The binder covers a patch of the CD59 homolog, a surface glycoprotein of Saimiriine herpesvirus 2, formed by a helix, the loop that follows it, and nearby strand and loop residues. Every structure and binding outcome here is computed, and none is measured.

Target sequence: LQCYNCSHSTMQCTTSTSCTSNLDSCLIAKAGSGVYYRCWKFDDCSFKRISNQLSETQLKYHCCKKNLCNVNKGIEN

Starting antibody Fv: VH: QVQLVQSGAEVKKPGASVKVSCKASGYTFTDYGMHWVRQAPGQGLEWMGRILAYDGVTKYAPRLQDRVTMTRDTSTSTVYMELSSLRSEDTAVYYCARNDYRDFDKFAYWGQGTTVTVSS VL: DVVMTQSPLSLPVTLGQPASISCKSSQSFLEKEALLFFNWFQQRPGQSPRRLIYEASERSSGVPDRFSGSGSGTDFTLKISRVEAEDVGVYYCMQGLQFPYTFGQGTRLEIK

Predicted structure:
């Protein structure tokens, strides 16, 4: 699985990576003015898990299971 | 077992900088952020900021943001906190701390503390 | 910044008696998920802080059942049902809801 994988950024991510086999989804999480793009476990795609691992308290997020699917297009909870 | 082992005590002059290390073990280093908390003698606790070990993204307390820098080295599982332009009020014990795995268990794990003394 | 105000700041207690520590937040924790970010810490003399309570009311592993946390909104309480000698130290509340994270001033518990 390939996902966008950027440092915390304000807009767009063009950098990608191949996920390790235990990371079966792509994450996009919007927090404050920045956006997180990472490989992620789909079972951890929840407010509680994402908030705790990223140390963020205000989140809109989405997880998806297709290559490069974690795009910044109006993320809703 | 999660362990956070900090570097030793430091004595500094006003205007200098200090860099404290926190070496993590017993977990996947890049899965969590590392927080820094300090405690001046006879005072309470002050949160200084955090760094995400995954990519080095930081948040700093507004009071300190112009003097504090946090970095990490994923090859050694180590986080660094550097405080510049030191003042006597920066005399404190500095702790690194991490949340628990996958729970809202804030600061479940603490380093042993590093005493930084700023004296003229 | 969210201000956390503890009372009392000094708490002398007789061994075996109950103790109660109050923490008031300048911001409300009315929503259930907001309570997830409220914590209590204990700092024994000469030691690093130790987390006692997370999620406002959940005891951390290894914390005796004589410790309990409660509260909602702006008012939170830590109770010790029967104070023991090992409970001497300073107790801090903390909010992790908004950056910067903030602690109460601390309550020094001492045995009379």
């Amino acid at each position: 699985l390939q996902c966008y994988n950027c440092s915390h950024s304000t807009m767009q991510c063009t950098t990608s990576t191949s996920c390790t086999s235990n990371l079966d989804s792509c994450l996009i999480a919007k927090a404050g003015s920045g956006v997180y793009y990472r490989c992620w476990k789909f079972d951890d795609c929840s407010f509680k898990r994402i908030s705790n691992q990223l140390s963020e308290t205000q989140l809109k997020y989405h997880c998806c299971k297709k290559n490069l699917c974690n795009v910044n297009k109006g993320i809703e909870n | 077992q999660v362990q956070l082992v900090q570097s030793g005590a430091e004595v500094k002059k006003p205007g200098a900088s200090v860099k404290v290390s926190c070496k993590a073990s017993g977990y996947t280093f890049t899965d969590y952020g590392m927080h820094w908390v300090r405690q001046a003698p006879g005072q309470g606790l002050e949160w200084m900021g955090r760094i995400l070990a995954y990519d080095g993204v930081t948040k700093y307390a507004p009071r300190l943001q112009d003097r504090v820098t946090m970095t990490r080295d994923t090859s050694t599982s180590t986080v660094y906190m550097e405080l510049s332009s030191l003042r006597s009020e920066d005399t404190a014990v500095y702790y690194c701390a991490r949340n628990d795995y996958r729970d809202f268990d804030k600061f479940a794990y603490w380093g042993q503390g590093t005493t930084v003394t700023v004296s003229s | 910044d969210v201000v956390m105000t503890q009372s009392p700041l000094s708490l002398p207690v007789t061994l075996g008696q109950p103790a109660s520590i109050s923490c008031k937040s300048s911001q409300s924790f009315l929503e259930k998920e907001a309570l997830l970010f409220f914590n209590w810490f204990q700092q024994r003399p000469g030691q690093s802080p130790r987390r006692l309570i997370y999620e406002a009311s959940e005891r951390s592993s290894g914390v005796p059942d004589r410790f309990s946390g409660s509260g909602s909104g702006t008012d939170f309480t830590l109770k010790i049902s029967r104070v023991e000698a090992e409970d001497v130290g300073v107790y801090y509340c903390m909010q992790g809801l908004q950056f910067p994270y903030t602690f109460g001033q601390g309550t020094r518990l001492e045995i009379k």

Numbering runs sequentially along each chain rather than by an antibody scheme. On the target, the helix supplies F47, K48, R49 and S51 to L54, the following loop S55 to Q58, and the strand Y36 and R38. Each trial alters the current lead, initially the starting design, and is compared with it.

## Trial 1

Q: What happens with heavy-chain F to L at position 104 and A to D at position 108, both in CDR-H3?

A: The pair is predicted to diminish binding and is dropped. Neither this variant nor the starting design docks reliably, so contacts cannot explain why.

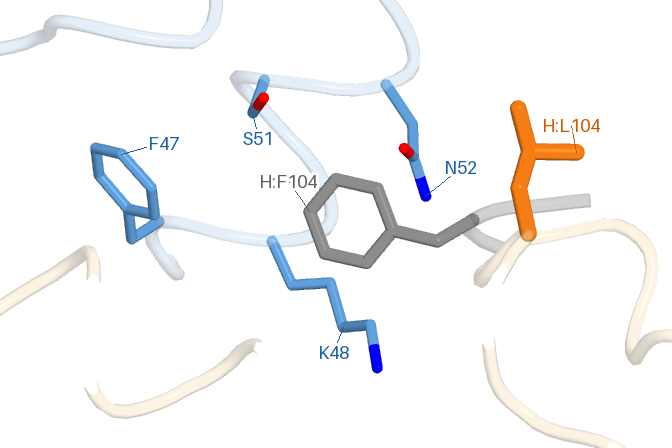
Heavy-chain F to L at position 104, with the old side chain gray, the new one orange, and target F47, K48, S51 and N52 blue. These views use one predicted model apiece and draw its polar contacts as dashes; some don't hold up in repeat predictions, and the text doesn't count them.

## Trial 2

Q: How do heavy-chain R to F at position 102 and D to Y at position 105 fare?

A: They are predicted to diminish binding, and the current lead stays. Two CDR-H3 charges become aromatic rings, but their target partners are uncertain.

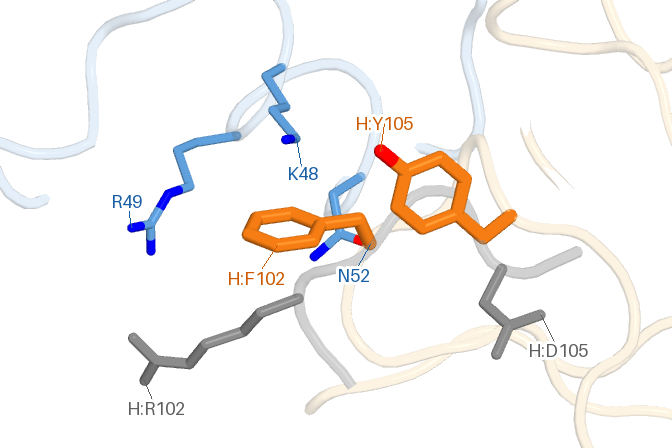
Heavy-chain changes at 102 and 105 near target K48, R49 and N52, with the old binder overlaid on the new pose.

## Trial 3

Q: What follows from heavy-chain D to E at position 55 and light-chain E to I at position 33?

A: Predicted binding is about the same, and neither is kept. Lengthening a CDR-H2 acid and making a CDR-L1 acid hydrophobic leaves the docking unresolved.

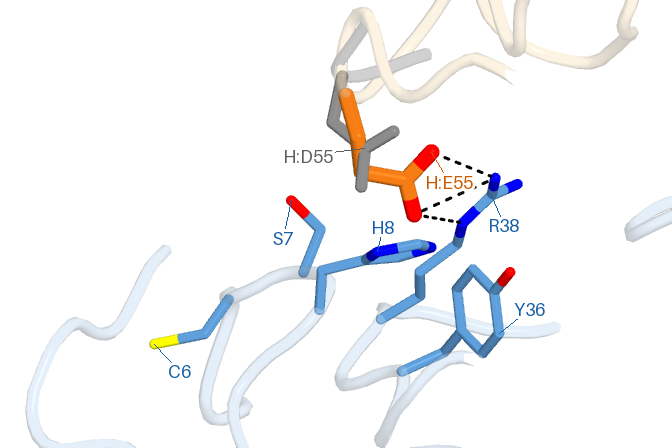
The heavy-chain change at 55, with target S7, H8, Y36 and R38.

## Trial 4

Q: What about heavy-chain Y to Q at position 32 and Y to H at position 54?

A: Binding is predicted to hold roughly steady, so the current lead remains. Smaller polar residues replace tyrosines in CDR-H1 and CDR-H2, with no dependable contacts to compare.

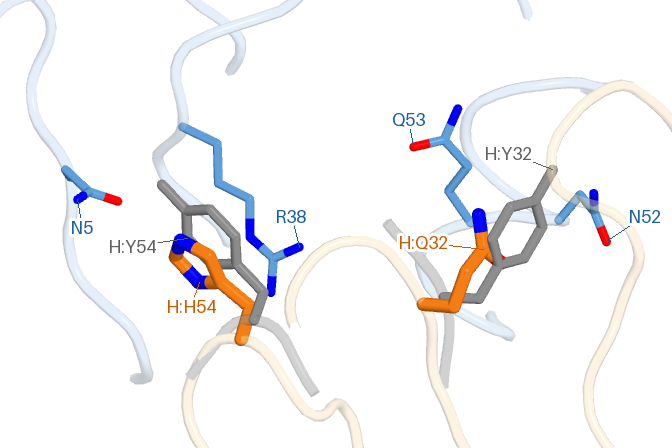
Heavy-chain changes at 32 and 54, with target N5, R38, N52 and Q53.

## Trial 5

Q: The heavy chain takes D to S at position 31, H to T at position 35, Y to E at position 54 and F to M at position 104. What results?

A: The set is predicted to diminish binding and is discarded. Three rings disappear, but without a settled pose the loss has no structural explanation.

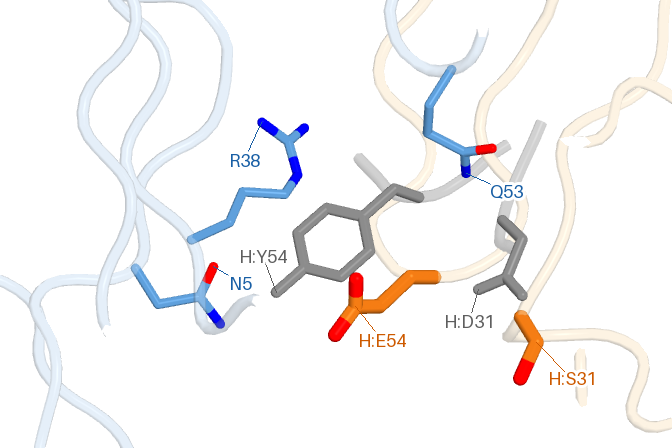
Heavy-chain changes at 31 and 54, with target N5, R38 and Q53.

## Trial 6

Q: What comes of heavy-chain H to S at position 35 and light-chain F to T at position 37?

A: Trading these rings for small hydroxyl side chains is predicted to diminish binding. Placement remains uncertain, and the starting design stays ahead.

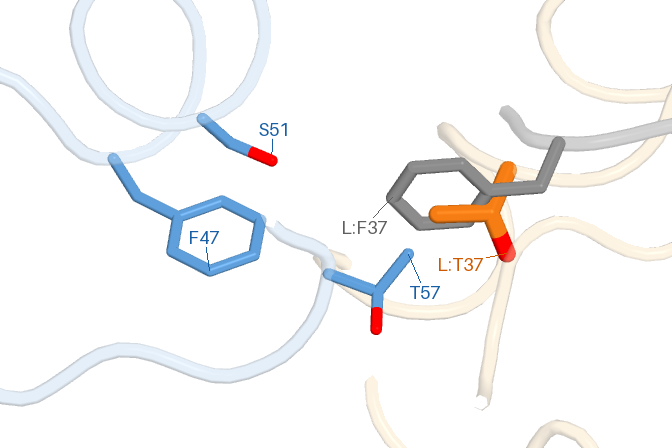
The light-chain change at 37, with target F47, S51 and T57.

## Trial 7

Q: How does the design respond to heavy-chain R to T at position 102 and F to Y at position 104?

A: Predicted binding is essentially unchanged, and both are set aside. CDR-H3 loses a charge and gains two hydroxyls without finding a reliable fit.

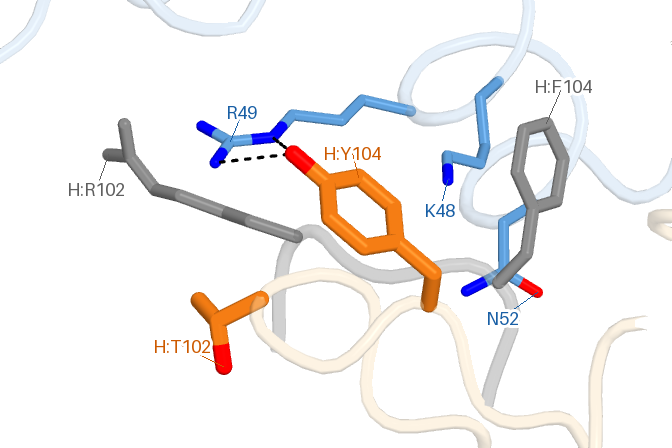
Heavy-chain changes at 102 and 104 near target K48, R49 and N52, with the old binder overlaid on the new pose.

## Trial 8

Q: What happens with heavy-chain F to L at position 104 and D to Y at position 105?

A: Together they are predicted to boost binding, and this becomes the current lead. A credible pose emerges, with heavy-chain L104 against target K48 and N52, and heavy-chain Y105 grazing N52. Leucine may suit the hydrocarbon stretch of that lysine. However, each change appears earlier in a losing pair, so neither earns the credit alone.

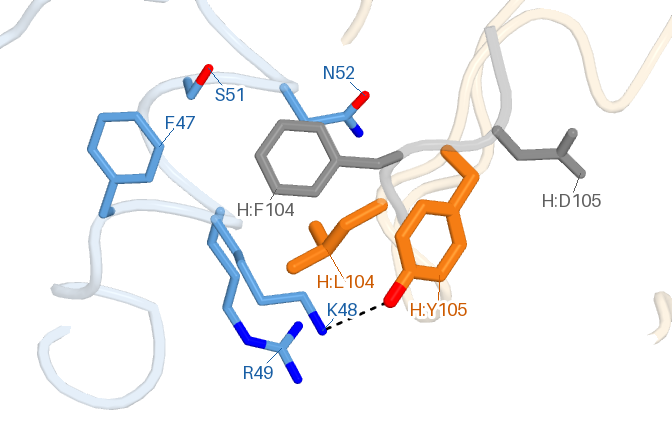
Heavy-chain changes at 104 and 105, with target F47, K48, R49, S51 and N52.

## Trial 9

Q: What do heavy-chain D to L at position 100 and R to F at position 102 do?

A: They are predicted to diminish binding greatly and are dropped. In the current lead, heavy-chain D100 makes a backbone hydrogen bond with target N52, while heavy-chain R102 sits near the similarly charged target R49. Removing that repulsion sounds helpful, yet the variant no longer docks reliably.

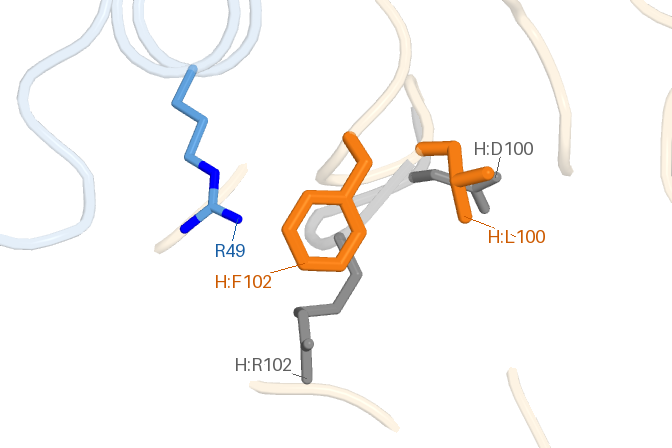
Heavy-chain changes at 100 and 102, with target R49.

## Trial 10

Q: What if heavy-chain R to F at position 102 accompanies light-chain G to A at position 96?

A: This pairing is predicted to diminish binding sharply, so the current lead stands. Light-chain G96, in CDR-L3, brushes target T57 beforehand. Afterward the pose is too uncertain to show whether the added methyl matters.

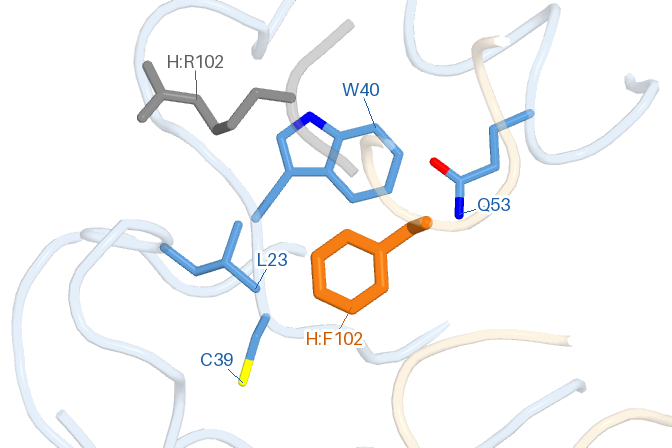
The heavy-chain change at 102 with target L23, C39, W40 and Q53, the old binder overlaid on the new pose.

## Trial 11

Q: And heavy-chain R to F at position 102 with F to M at position 107?

A: These too are predicted to diminish binding greatly and are discarded. Heavy-chain F107 has no consistent target contact to lose, yet the pose dissolves. The shared F102 may be poorly tolerated in this version of CDR-H3.

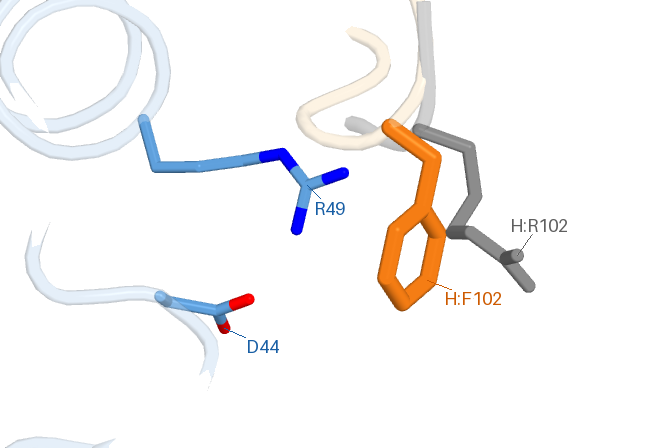
The heavy-chain change at 102, with target D44 and R49.

## Trial 12

Q: What results from heavy-chain N to L at position 99, D to L at position 100 and R to F at position 102, plus light-chain Y to H at position 101?

A: The combination is predicted to boost binding greatly, and all four carry forward. Where heavy-chain R102 faced a like charge, F102 nestles against target F47, K48, S51 and N52, with a backbone hydrogen bond to N52. Heavy-chain L100 trades a backbone bond for packing on that asparagine, while L99 gives up its predecessor's bond and packing there. The light touch from light-chain position 101 moves from target S55 to T57.

Elsewhere, heavy-chain Y32 meets target Q53, and heavy-chain R50 bonds to target Y36. Heavy-chain Y101 leaves target D44 and Q53 for a backbone bond to N52, and light-chain L36 leaves target F47.

Only heavy-chain L99 and light-chain H101 separate this variant from trial 9. One or both probably let the loop settle so that phenylalanine can reach the helix.

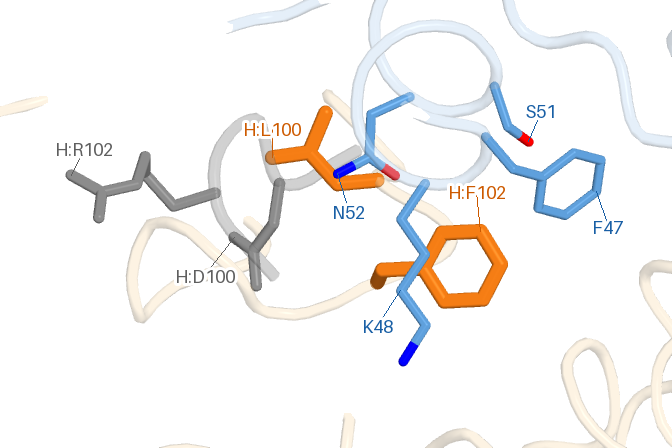
Heavy-chain changes at 100 and 102 near target F47, K48, S51 and N52, with the old binder overlaid on the new pose.

## Trial 13

Q: How do heavy-chain F to R at position 102 and light-chain E to D at position 31 fare?

A: They are predicted to diminish binding steeply and are not kept. The docking becomes unreliable. Light-chain E31 has no lasting target contact, so losing the ring against the helix is the likelier cause, though it is not isolated.

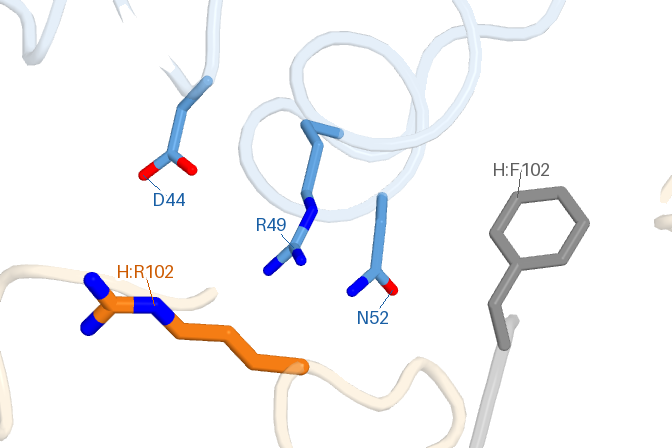
The heavy-chain change at 102 with target D44, R49 and N52, the old binder overlaid on the new pose.

## Trial 14

Q: What follows from heavy-chain D to W at position 55 and L to D at position 104?

A: The changes are predicted to diminish binding severely, leaving the current lead in place. Beforehand, heavy-chain D55 skims target C6, S7, H8 and R38, and heavy-chain L104 rests on target K48 and R49. No trustworthy pose remains. Tryptophan may be too bulky, or aspartate, despite its complementary charge, may fail to replace leucine's packing.

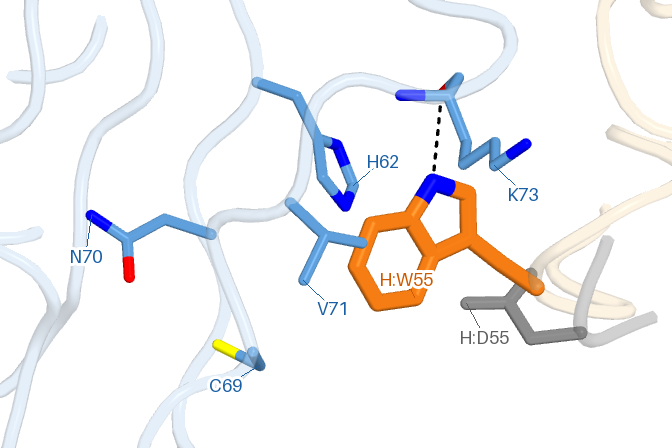
The heavy-chain change at 55 with target H62, C69, N70, V71 and K73, the old binder overlaid on the new pose.

## Trial 15

Q: What about light-chain L to V at position 97 and H to N at position 101?

A: Shortening these CDR-L3 side chains is predicted to diminish binding, so both are dropped. Light-chain L97 lies against target Q58 and makes a backbone bond to T57, whereas V97 offers only a backbone bond to Q58. Light-chain N101 loses touch with target T57, although light-chain G96 gains a backbone bond there. Heavy-chain R50 also loses its bond to the target L54 backbone. The new bonds apparently cannot offset the losses.

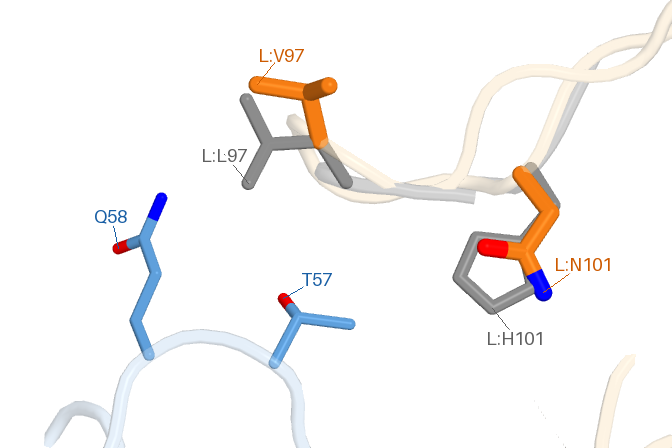
Light-chain changes at 97 and 101, with target T57 and Q58.

## Trial 16

Q: Heavy-chain L to E at position 99 and L to V at position 100 join light-chain S to D at position 60 and L to N at position 97. What happens?

A: The set is predicted to diminish binding greatly and is discarded. It removes the leucines touching target N52 (heavy-chain L100) and Q58 (light-chain L97), and adds acids at two positions lacking steady contact. With the pose now uncertain, the causes cannot be separated.

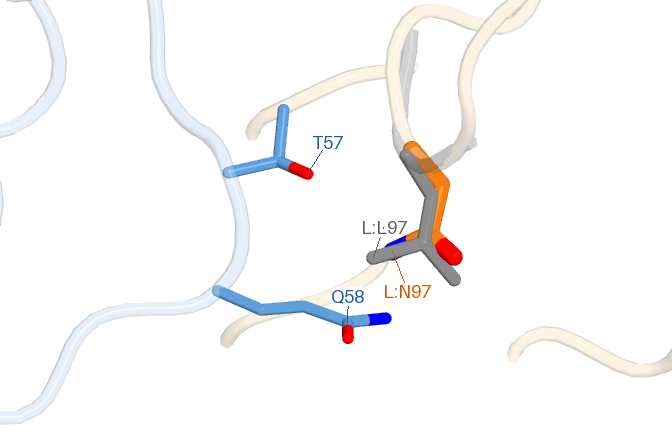
The light-chain change at 97, with target T57 and Q58.

## Trial 17

Q: What comes of heavy-chain D to T at position 31 and D to N at position 55?

A: The pair is predicted to boost binding slightly and joins the current lead. Heavy-chain T31 sits against target Q53, which aspartate only grazed. Heavy-chain N55 retains just a faint contact with target S7, and heavy-chain Y54 loses a hydrogen bond to target N5. Threonine's extra packing may narrowly outweigh these losses, but neither change is tested alone.

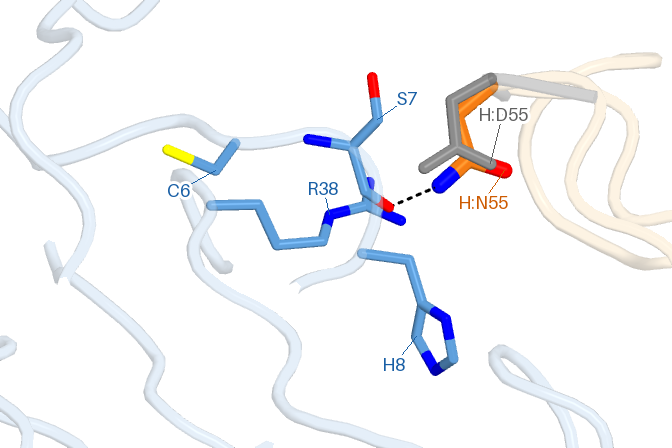
The heavy-chain change at 55, with target C6, S7, H8 and R38.

## Trial 18

Q: What results from heavy-chain G to A at position 33 and F to M at position 107, with light-chain G to A at position 96 and L to N at position 97?

A: Together they are predicted to diminish binding, and none is kept. Both alanines retain the glycines' glancing contacts, and heavy-chain position 107 still has no steady partner. Light-chain N97 keeps the backbone bond to target T57 but exchanges packing on Q58 for another backbone bond.

Heavy-chain N55 and Y101 and light-chain E33 gain contacts with target S7, S55 and F47, respectively. However, heavy-chain F102 loses its packing on target S51, and heavy-chain L104 on target K48 and R49. A looser fit along the helix plausibly contributes to the decline.

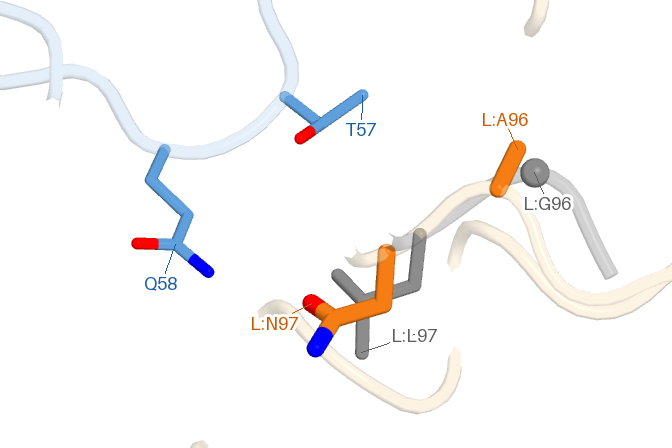
Light-chain changes at 96 and 97, with target T57 and Q58.

## What this target wants

The best design overall comes from trial 17 and is predicted to bind far better than the start. It carries heavy-chain T31, N55, L99, L100, F102, L104 and Y105, plus light-chain H101.

Final sequence: VH: QVQLVQSGAEVKKPGASVKVSCKASGYTFTTYGMHWVRQAPGQGLEWMGRILAYNGVTKYAPRLQDRVTMTRDTSTSTVYMELSSLRSEDTAVYYCARLLYFDLYKFAYWGQGTTVTVSS VL: DVVMTQSPLSLPVTLGQPASISCKSSQSFLEKEALLFFNWFQQRPGQSPRRLIYEASERSSGVPDRFSGSGSGTDFTLKISRVEAEDVGVYYCMQGLQFPHTFGQGTRLEIK

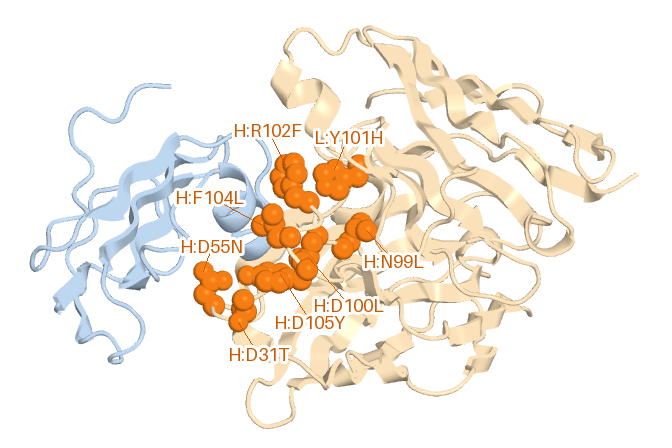
The whole final complex, with the target pale blue, the binder pale orange and side chains that differ from the start as orange spheres.

The predictions favor a hydrophobic CDR-H3 against the target helix: an aromatic ring at heavy-chain 102, leucines at 100 and 104, and backbone bonds from 101 and 102 to target N52. The ring appears to depend on context, featuring in a gain only alongside heavy-chain L99 and light-chain H101.

Around this core, the favored design sets neutral heavy-chain T31 and Y32 against target Q53, while heavy-chain L52, Y54 and V57 cover target Y36, R38 and H8. Hydrophobic light-chain F37, L97 and F99 together cover target F47, T57 and Q58. Charges have specific partners, although no trial varies these ones: heavy-chain R50 and K59 pair with target E56, and light-chain E55 with target K48.

Since the changes come in groups, the cautions are inferences. The predictions favor avoiding arginine at heavy-chain 102 once the loop fits the helix, an acid at heavy-chain 104, a bulky ring at heavy-chain 55, and side chains at light-chain 97 that give up packing for a hydrogen bond.